# Antibody edits against a PepSY domain-containing protein

A surface that mixes small hydrophobic patches with charged and amide side chains poses a chemical problem: a binder must cover the nonpolar groups while offering partners to any polar groups it takes out of water. The site studied here, on a PepSY domain-containing protein from a Chloroflexota bacterium, combined an acid-rich helical surface with nearby strand and loop residues, some of them basic. All structures and outcomes below were computed, and these predictions, though plausible, have not been checked by experiment.

Target sequence: MLTVDEARNVAEVFLQDKYYNSKIHFLNNRLITRNNAQIYELHGAMNMRSHGVFDRFIIDKAANKYLFRIEIDAKEGYVVNYELT

Starting antibody Fv: VH: EVQLVESGGGLVQPGGSLRLSCAASGFTIRFYYISWVRQAPGKGLEWVSLIRIVGGTYYADSVKGRFIISRDNSKNTLYLQMNSLRAEDTAVYYCARHKLSYGMDVWGQGTTVTVSS VL: DIQLTQSPSFLSASVGDRVTITCRASQGIDDDLAWYQQKPGKAPKLLIYGADKLESGVPSRFSGSGSGTEFKLTISSLQPEDFATYYCQQSYNWPRITFGQGTRLEIK

Folding the sequences together gives this model.
């Protein structure tokens, strides 16, 4: 079964793969049970950093901050679900 | 207690091969980025290779094509296969666990590789 | 290729002194900088990450500052156990990382 630190590492890799050049900051976590499976529910903040040529075409923001909630299967370490707000 | 212990260093001739091991305890290596970092005698630190949690391996240009990083999750152990060794590969080799992308928070004691005729 | 240049390369100071070591990057690296301490014959030890965040268990006399291209490690009151070599490290090009050349600190 994953530790909280292991679940955080999985979550960071997933978010950075989806959101190029993001910086991940974890805020809190809990272990929940759903359908006899244990799941880490991780909460944090994500900053999308602006650098490189591609970012010059996104004219409305220099940097964006989002809150995230991400669910990691505690046994196998895959992403169950996630959302940004 | 979180710990990394390197082994497999020694004296080898140029062109030879050597396999380093890094045994982890107190944590599960498959869920961390882990690097090899080396330090030549009297010199600074040089990043050598990194293995990701899922997928890829990455190498410094000075070792690419000659070194292969791998791991055996069932043994909780990281490896560095070093081939076509050169005198400039002489160094103490450390394995190090990453604190996400921020820095390396757990280091082994190092193992010494000497490439000499 | 992001180069990190540390200054000074060598520093001698007395117990109780305030010491500052500088790391300059060849390009902007935001706050993606870490500082390490290495004592002779030992592995490096992480002191600071994210330019200014103190690693757990590191004495509060150590602090980091800076962003972009210029960063500083400060020891507010030098202790005898702080004799070591100090390295900065960038992770802006993650997963590729580079280190500064090191700053050797000796106690008078």
């Amino acid at each position: 079964m994953l530790t909280v630190d292991e679940a955080r590492n999985v979550a960071e890799v997933f978010l950075q793969d989806k959101y190029y050049n993001s910086k991940i900051h974890f805020l809190n976590n809990r272990l929940i049970t759903r359908n006899n499976a244990q799941i880490y529910e991780l909460h944090g903040a994500m900053n999308m950093r602006s650098h490189g040529v591609f970012d010059r075409f996104i004219i409305d923001k220099a940097a964006n901050k989002y809150l995230f909630r991400i669910e990691i299967d505690a046994k196998e370490g895959y992403v169950v679900n996630y959302e940004l707000t | 207690e979180v710990q990394l212990v390197e082994s497999g260093g020694g004296l080898v001739q140029p062109g030879g091969s050597l396999r380093l091991s890094c045994a982890a305890s107190g944590f599960t290596i498959r869920f961390y980025y882990i690097s090899w970092v080396r330090q030549a005698p009297g010199k600074g630190l040089e990043w050598v290779s990194l293995i990701r949690i899922v997928g890829g391996t990455y190498y410094a240009d000075s070792v690419k094509g000659r070194f292969i990083i791998s791991r055996d999750n069932s043994k909780n152990t990281l490896y560095l296969q070093m081939n076509s060794l050169r005198a400039e590969d002489t160094a103490v080799y450390y394995c190090a666990r990453h604190k996400l992308s921020y820095g390396m928070d757990v280091w082994g004691q190092g193992t010494t590789v000497t490439v000499s005729s | 290729d992001i180069q990190l240049t540390q200054s000074p390369s060598f520093l001698s100071a007395s117990v109780g002194d305030r010491v500052t070591i500088t790391c300059r990057a060849s390009q902007g690296i935001d706050d993606d900088l870490a500082w390490y301490q290495q004592k002779p014959g030992k592995a490096p030890k992480l002191l600071i990450y994210g330019a200014d965040k103190l690693e757990s268990g590191v004495p509060s006399r150590f602090s980091g500052s800076g962003s972009g291209t210029e960063f500083k490690l400060t020891i507010s009151s030098l202790q005898p156990e702080d004799f070591a070599t100090y390295y900065c490290q960038q992770s802006y090009n993650w997963p590729r990382i580079t280190f500064g050349q090191g700053t050797r600190l000796e106690i008078k």

Numbering is sequential along each chain. H: and L: mark the antibody's heavy and light chains, and unprefixed residues belong to the target. Each design was built from, and compared with, the current lead.

## 1. L:Tyr92Leu

L:Tyr92Leu was predicted to be neutral and was not kept. In CDR-L3, the tyrosine had rested against His51 in a target loop, whereas leucine only grazed Asn21 and Arg49. The aromatic contact seemed dispensable in this background.

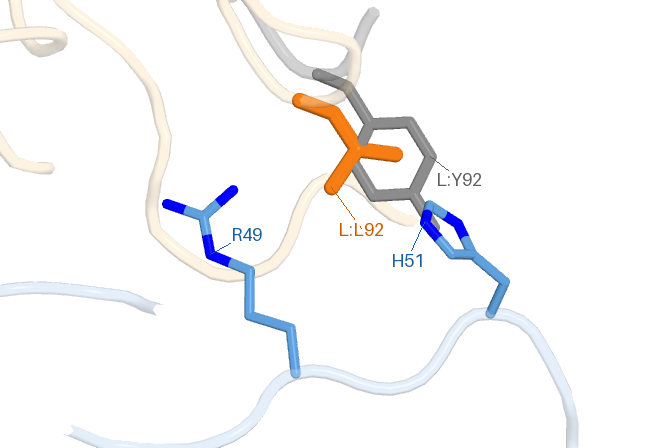
L:Tyr92Leu near Arg49 and His51, with the old side chain gray, the new one orange and target residues blue. The close-ups each come from a single predicted structure, whose polar contacts are dashed; the text follows the consensus of the predictions, so the two can differ.

## 2. H:Phe31Ala

With H:Phe31Ala, predicted binding was weaker. This CDR-H1 phenylalanine had covered Leu2, Glu6 and Val10 while its backbone hydrogen-bonded to Asn9. The variant could not be placed reliably, plausibly because a methyl group was too small to cover that largely nonpolar patch.

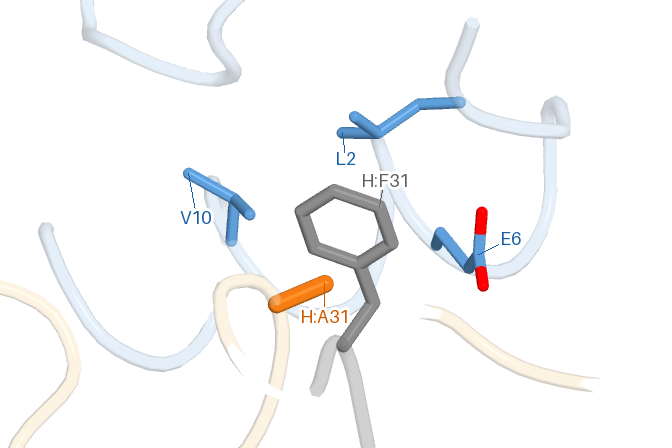
H:Phe31Ala beside Leu2, Glu6 and Val10.

## 3. L:Tyr92Ala

L:Tyr92Ala scored level with the current lead, which stayed in place. Alanine gave up the His51 packing and merely brushed Arg49, again suggesting that the starting design depended little on this ring.

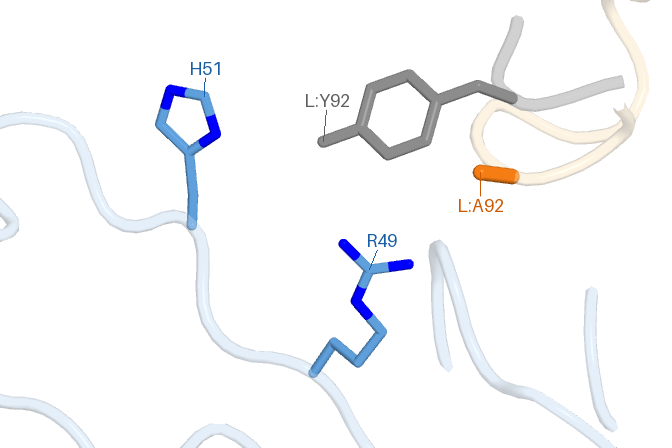
L:Tyr92Ala near Arg49 and His51.

## 4. H:Ser101Lys

H:Ser101Lys was predicted to be deleterious. The CDR-H3 serine had lain in light contact with Glu12 and Gln16, and the lysine variant gave no dependable binding geometry. Lysine could in principle pair with a glutamate, but may have been too long for this spot.

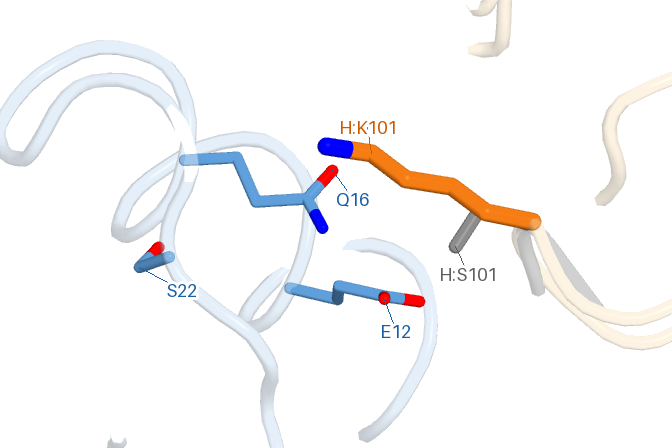
H:Ser101Lys laid onto the earlier design's pose, with Glu12, Gln16 and Ser22.

## 5. L:Arg96Pro

The L:Arg96Pro design scored below the current lead. The arginine had no persistent target contact, and the variant's placement was uncertain, so contacts did not explain the result. Proline's restricted backbone may have reshaped CDR-L3.

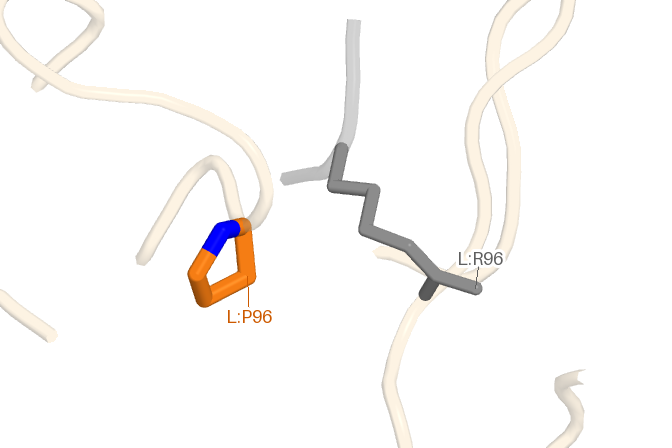
Close-up of L:Arg96Pro, with no target residue near enough to draw.

## 6. H:Arg52Met

Predicted binding weakened with H:Arg52Met. The CDR-H2 arginine had formed a salt bridge with Asp17, and the model found no convincing complex without it. Methionine is long but uncharged, so the positive charge was probably what mattered.

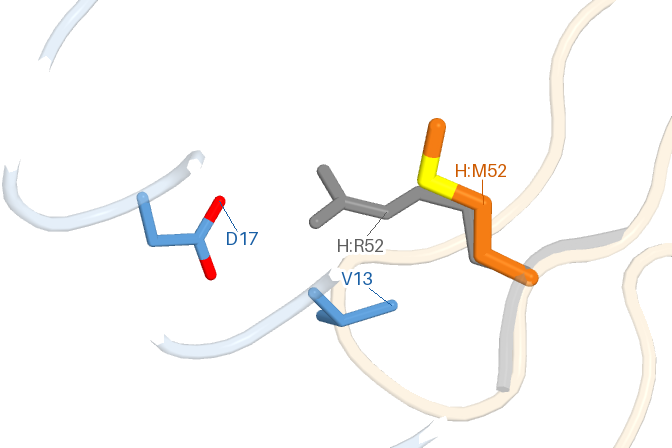
H:Arg52Met laid onto the earlier design's pose, with Val13 and Asp17.

## 7. H:Thr28Ser

H:Thr28Ser was predicted to be beneficial and became the current lead. In CDR-H1, threonine had hydrogen-bonded to Glu6 through both side chain and backbone, while serine barely reached it. Elsewhere, H:Ser101 gained a backbone hydrogen bond to Glu12. A small shift in seating may have favored CDR-H3, since the local change alone did not explain the gain.

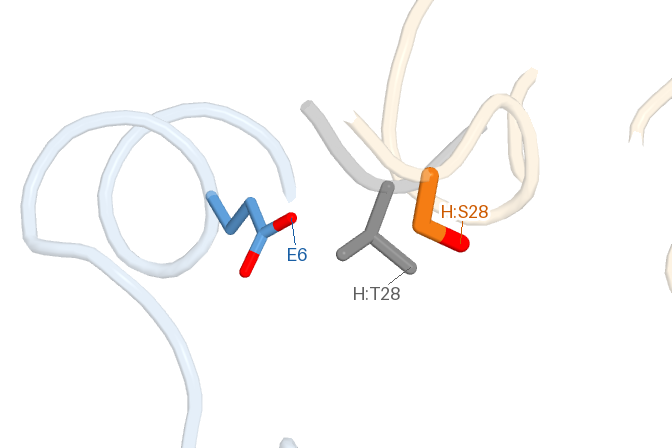
H:Thr28Ser beside Glu6.

## 8. H:Ser101Asn

H:Ser101Asn scored far below the current lead. By now the serine engaged Glu12 through its hydroxyl as well as its backbone, and the asparagine variant had no reliable pose. An amide can also donate hydrogen bonds, so its greater size or different geometry was the likely problem.

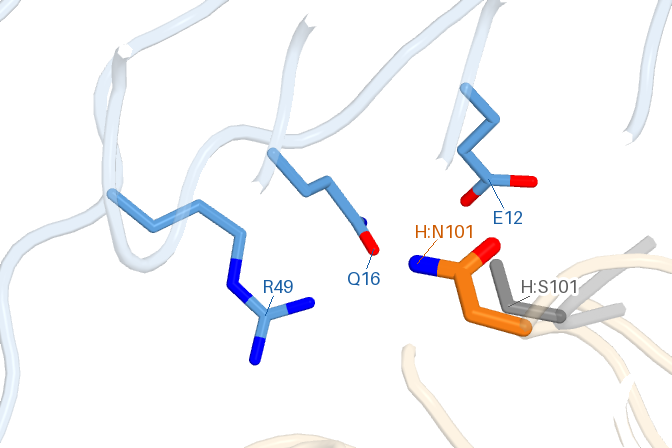
H:Ser101Asn with Glu12, Gln16 and Arg49.

## 9. L:Asn93Arg

Predicted binding was essentially unchanged by L:Asn93Arg, and the edit was set aside. Neither side chain at this CDR-L3 position made lasting contact with the target, so the added charge apparently found no partner there.

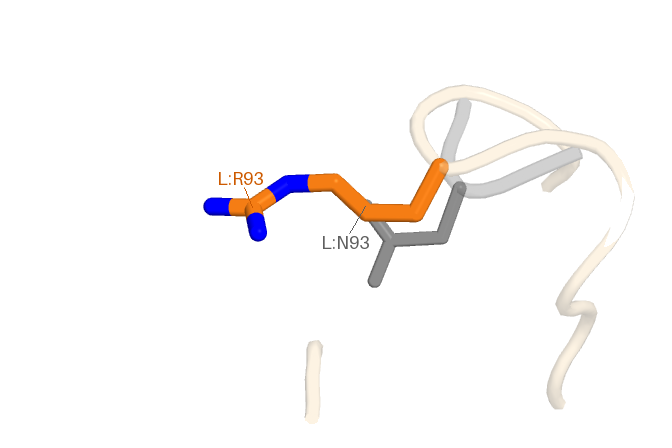
Close-up of L:Asn93Arg, with no target residue near enough to draw.

## 10. H:Tyr58Gln

For H:Tyr58Gln, predicted binding was weaker. The CDR-H2 tyrosine had not consistently touched the target, yet its replacement left the complex poorly defined. The contacts offered no reason, although the ring may have supported neighboring loops.

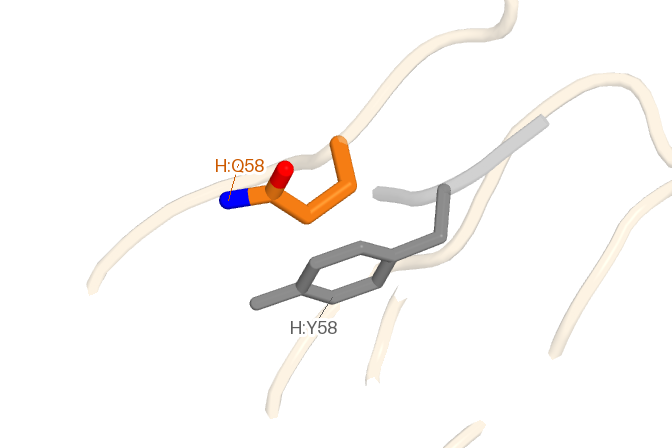
Close-up of H:Tyr58Gln, with no target residue near enough to draw.

## 11. L:Tyr92Leu

Applied to the lead carrying H:Thr28Ser, L:Tyr92Leu was predicted to be deleterious. Here the tyrosine had packed against Arg49, and the leucine variant could not be positioned with confidence. A flat ring suits an arginine side chain, and this change of partner may explain why a previously neutral edit now carried a cost.

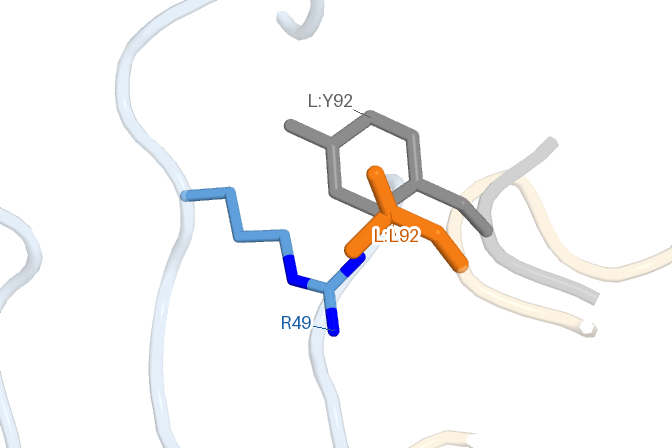
L:Tyr92Leu beside Arg49.

## 12. H:Ile53Leu/L:Asn93Arg

Predicted binding was much stronger with H:Ile53Leu/L:Asn93Arg, and both edits entered the current lead. In CDR-H2, isoleucine had packed only on Val13, whereas leucine reached Asn9, Val10 and Val13. Branching farther from the backbone probably let it lie more broadly along the helix. L:Arg93 still made no steady contact and had been neutral alone, pointing to leucine as the main contributor, though leucine was never tested separately.

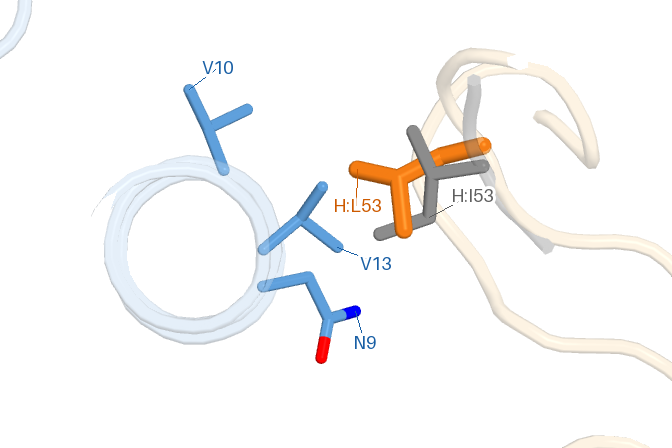
H:Ile53Leu against Asn9, Val10 and Val13.

## 13. H:Phe31Lys/H:Tyr32Arg

The pair H:Phe31Lys/H:Tyr32Arg was predicted to be strongly deleterious. The CDR-H1 rings had both packed on Glu6, with phenylalanine also covering Leu2 and Val10. No credible pose emerged for the variant. Despite the nearby acids, flexible cations seemed poor substitutes for aromatic surface, although the cost could not be divided between the edits.

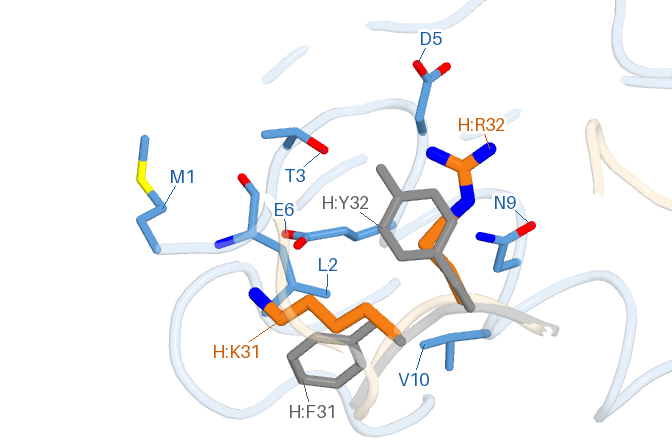
H:Phe31Lys/H:Tyr32Arg laid onto the earlier design's pose, with target residues including Leu2, Glu6, Asn9 and Val10.

## 14. L:Ser91His

L:Ser91His scored above the current lead and replaced it. Neither serine nor histidine at this CDR-L3 position held a target contact, but H:Arg30 recovered a hydrogen bond to the Glu76 backbone that the starting design had made. The benefit was presumably indirect, perhaps arising from altered packing between the antibody's loops.

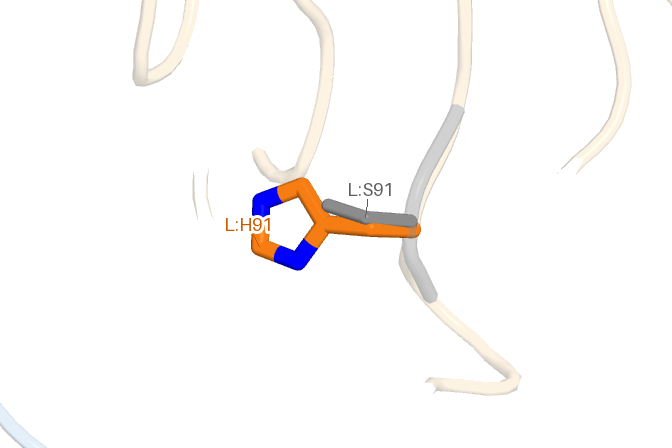
Close-up of L:Ser91His, with no target residue near enough to draw.

## 15. H:Ser101Pro

H:Ser101Pro made predicted binding much weaker. Proline has neither a hydroxyl nor a backbone NH, and the serine's hydrogen bonds to Glu12 disappeared. H:Leu100 also lost its packing on Asn9. H:Tyr102 now packed against and hydrogen-bonded to Glu12, but this apparently failed to compensate.

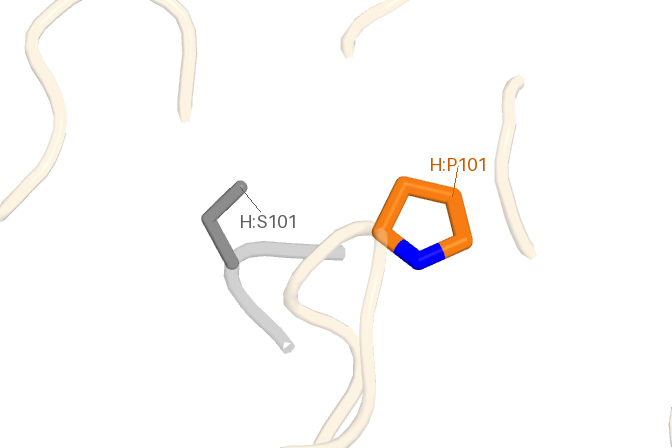
H:Ser101Pro with the old binder laid onto the new pose and no target residue near enough to draw.

## 16. H:Met104Phe

The H:Met104Phe design scored far below the current lead. Neither residue engaged the target, leaving the loss unexplained by contacts. At the base of CDR-H3, a rigid ring may have crowded the antibody's own packing.

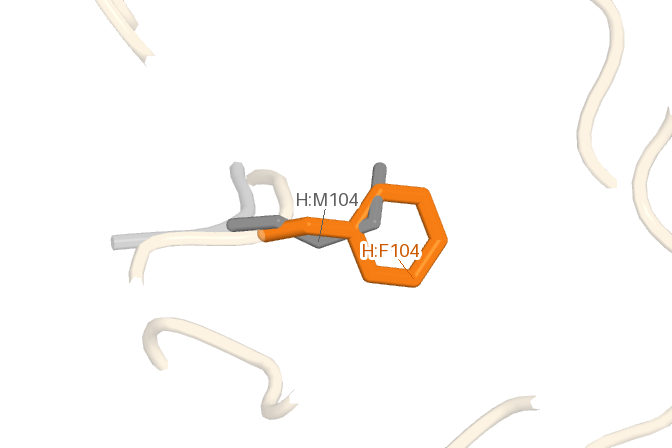
Close-up of H:Met104Phe, with no target residue near enough to draw.

## 17. H:Tyr33Leu/H:Ser101Gln

Together, H:Tyr33Leu/H:Ser101Gln were predicted to be highly deleterious. The CDR-H1 tyrosine had hydrogen-bonded to Glu12 and packed on Val13, and leucine did neither. Glutamine exchanged the serine's bonds to Glu12 for one to Gln16. Leaving Glu12 without these partners was a likely cause, but neither edit was isolated.

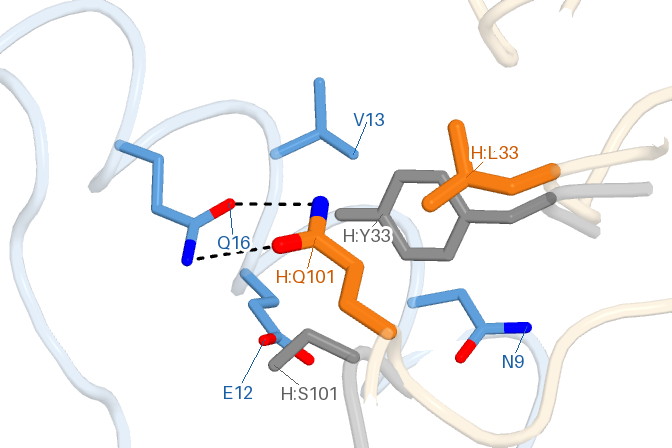
H:Tyr33Leu/H:Ser101Gln with Asn9, Glu12, Val13 and Gln16.

## What the predictions favored

The best design carried H:Thr28Ser/H:Ile53Leu/L:Ser91His/L:Asn93Arg. Its interface was modelled with confidence, and its predicted binding was much stronger than that of the starting antibody.

Final sequence: VH: EVQLVESGGGLVQPGGSLRLSCAASGFSIRFYYISWVRQAPGKGLEWVSLIRLVGGTYYADSVKGRFIISRDNSKNTLYLQMNSLRAEDTAVYYCARHKLSYGMDVWGQGTTVTVSS VL: DIQLTQSPSFLSASVGDRVTITCRASQGIDDDLAWYQQKPGKAPKLLIYGADKLESGVPSRFSGSGSGTEFKLTISSLQPEDFATYYCQQHYRWPRITFGQGTRLEIK

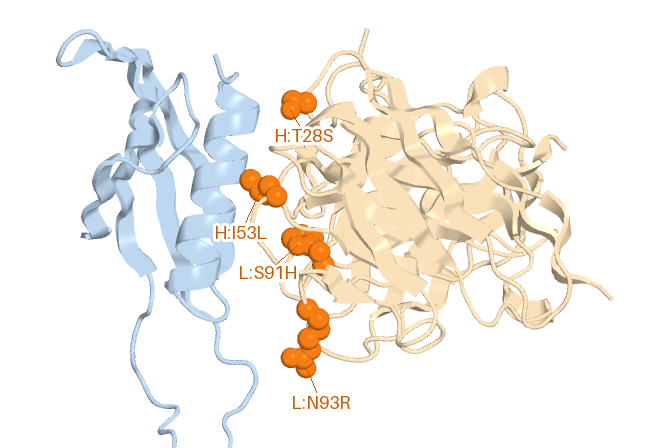
The final complex, with the target pale blue, the binder pale orange and side chains that differ from the start as orange spheres.

The predictions favored nonpolar cover along the target's helical face: an aromatic H:Phe31 over Leu2, Glu6 and Val10, and H:Leu53 across Asn9, Val10 and Val13. Glu12 was best served by the small hydroxyl side chain of H:Ser101, with H:Tyr33 alongside, and Asp17 by the positive charge of H:Arg52. Beyond the helix, the aromatic L:Tyr92 lay against Arg49 and His51, and its value depended on the background.

Other contacts were retained but never tested by an edit. H:Leu100 packed on Arg8, Asn9, Glu12 and Phe26, while H:Arg30 and H:Tyr102 hydrogen-bonded to the backbones of Glu76 and Ile24, respectively. L:Asp30, L:Asp31 and L:Asp32 together supplied negative charge for Lys23 and Arg49.

The predictions disfavored larger side chains or proline at H:101, removal of the H:52 charge, and exchange of the CDR-H1 rings for small or cationic groups. They also argued for care away from the target: serine at H:28 and histidine at L:91 helped with little or no direct contact, while the edits tried at H:Tyr58, H:Met104 and L:Arg96 all weakened predicted binding.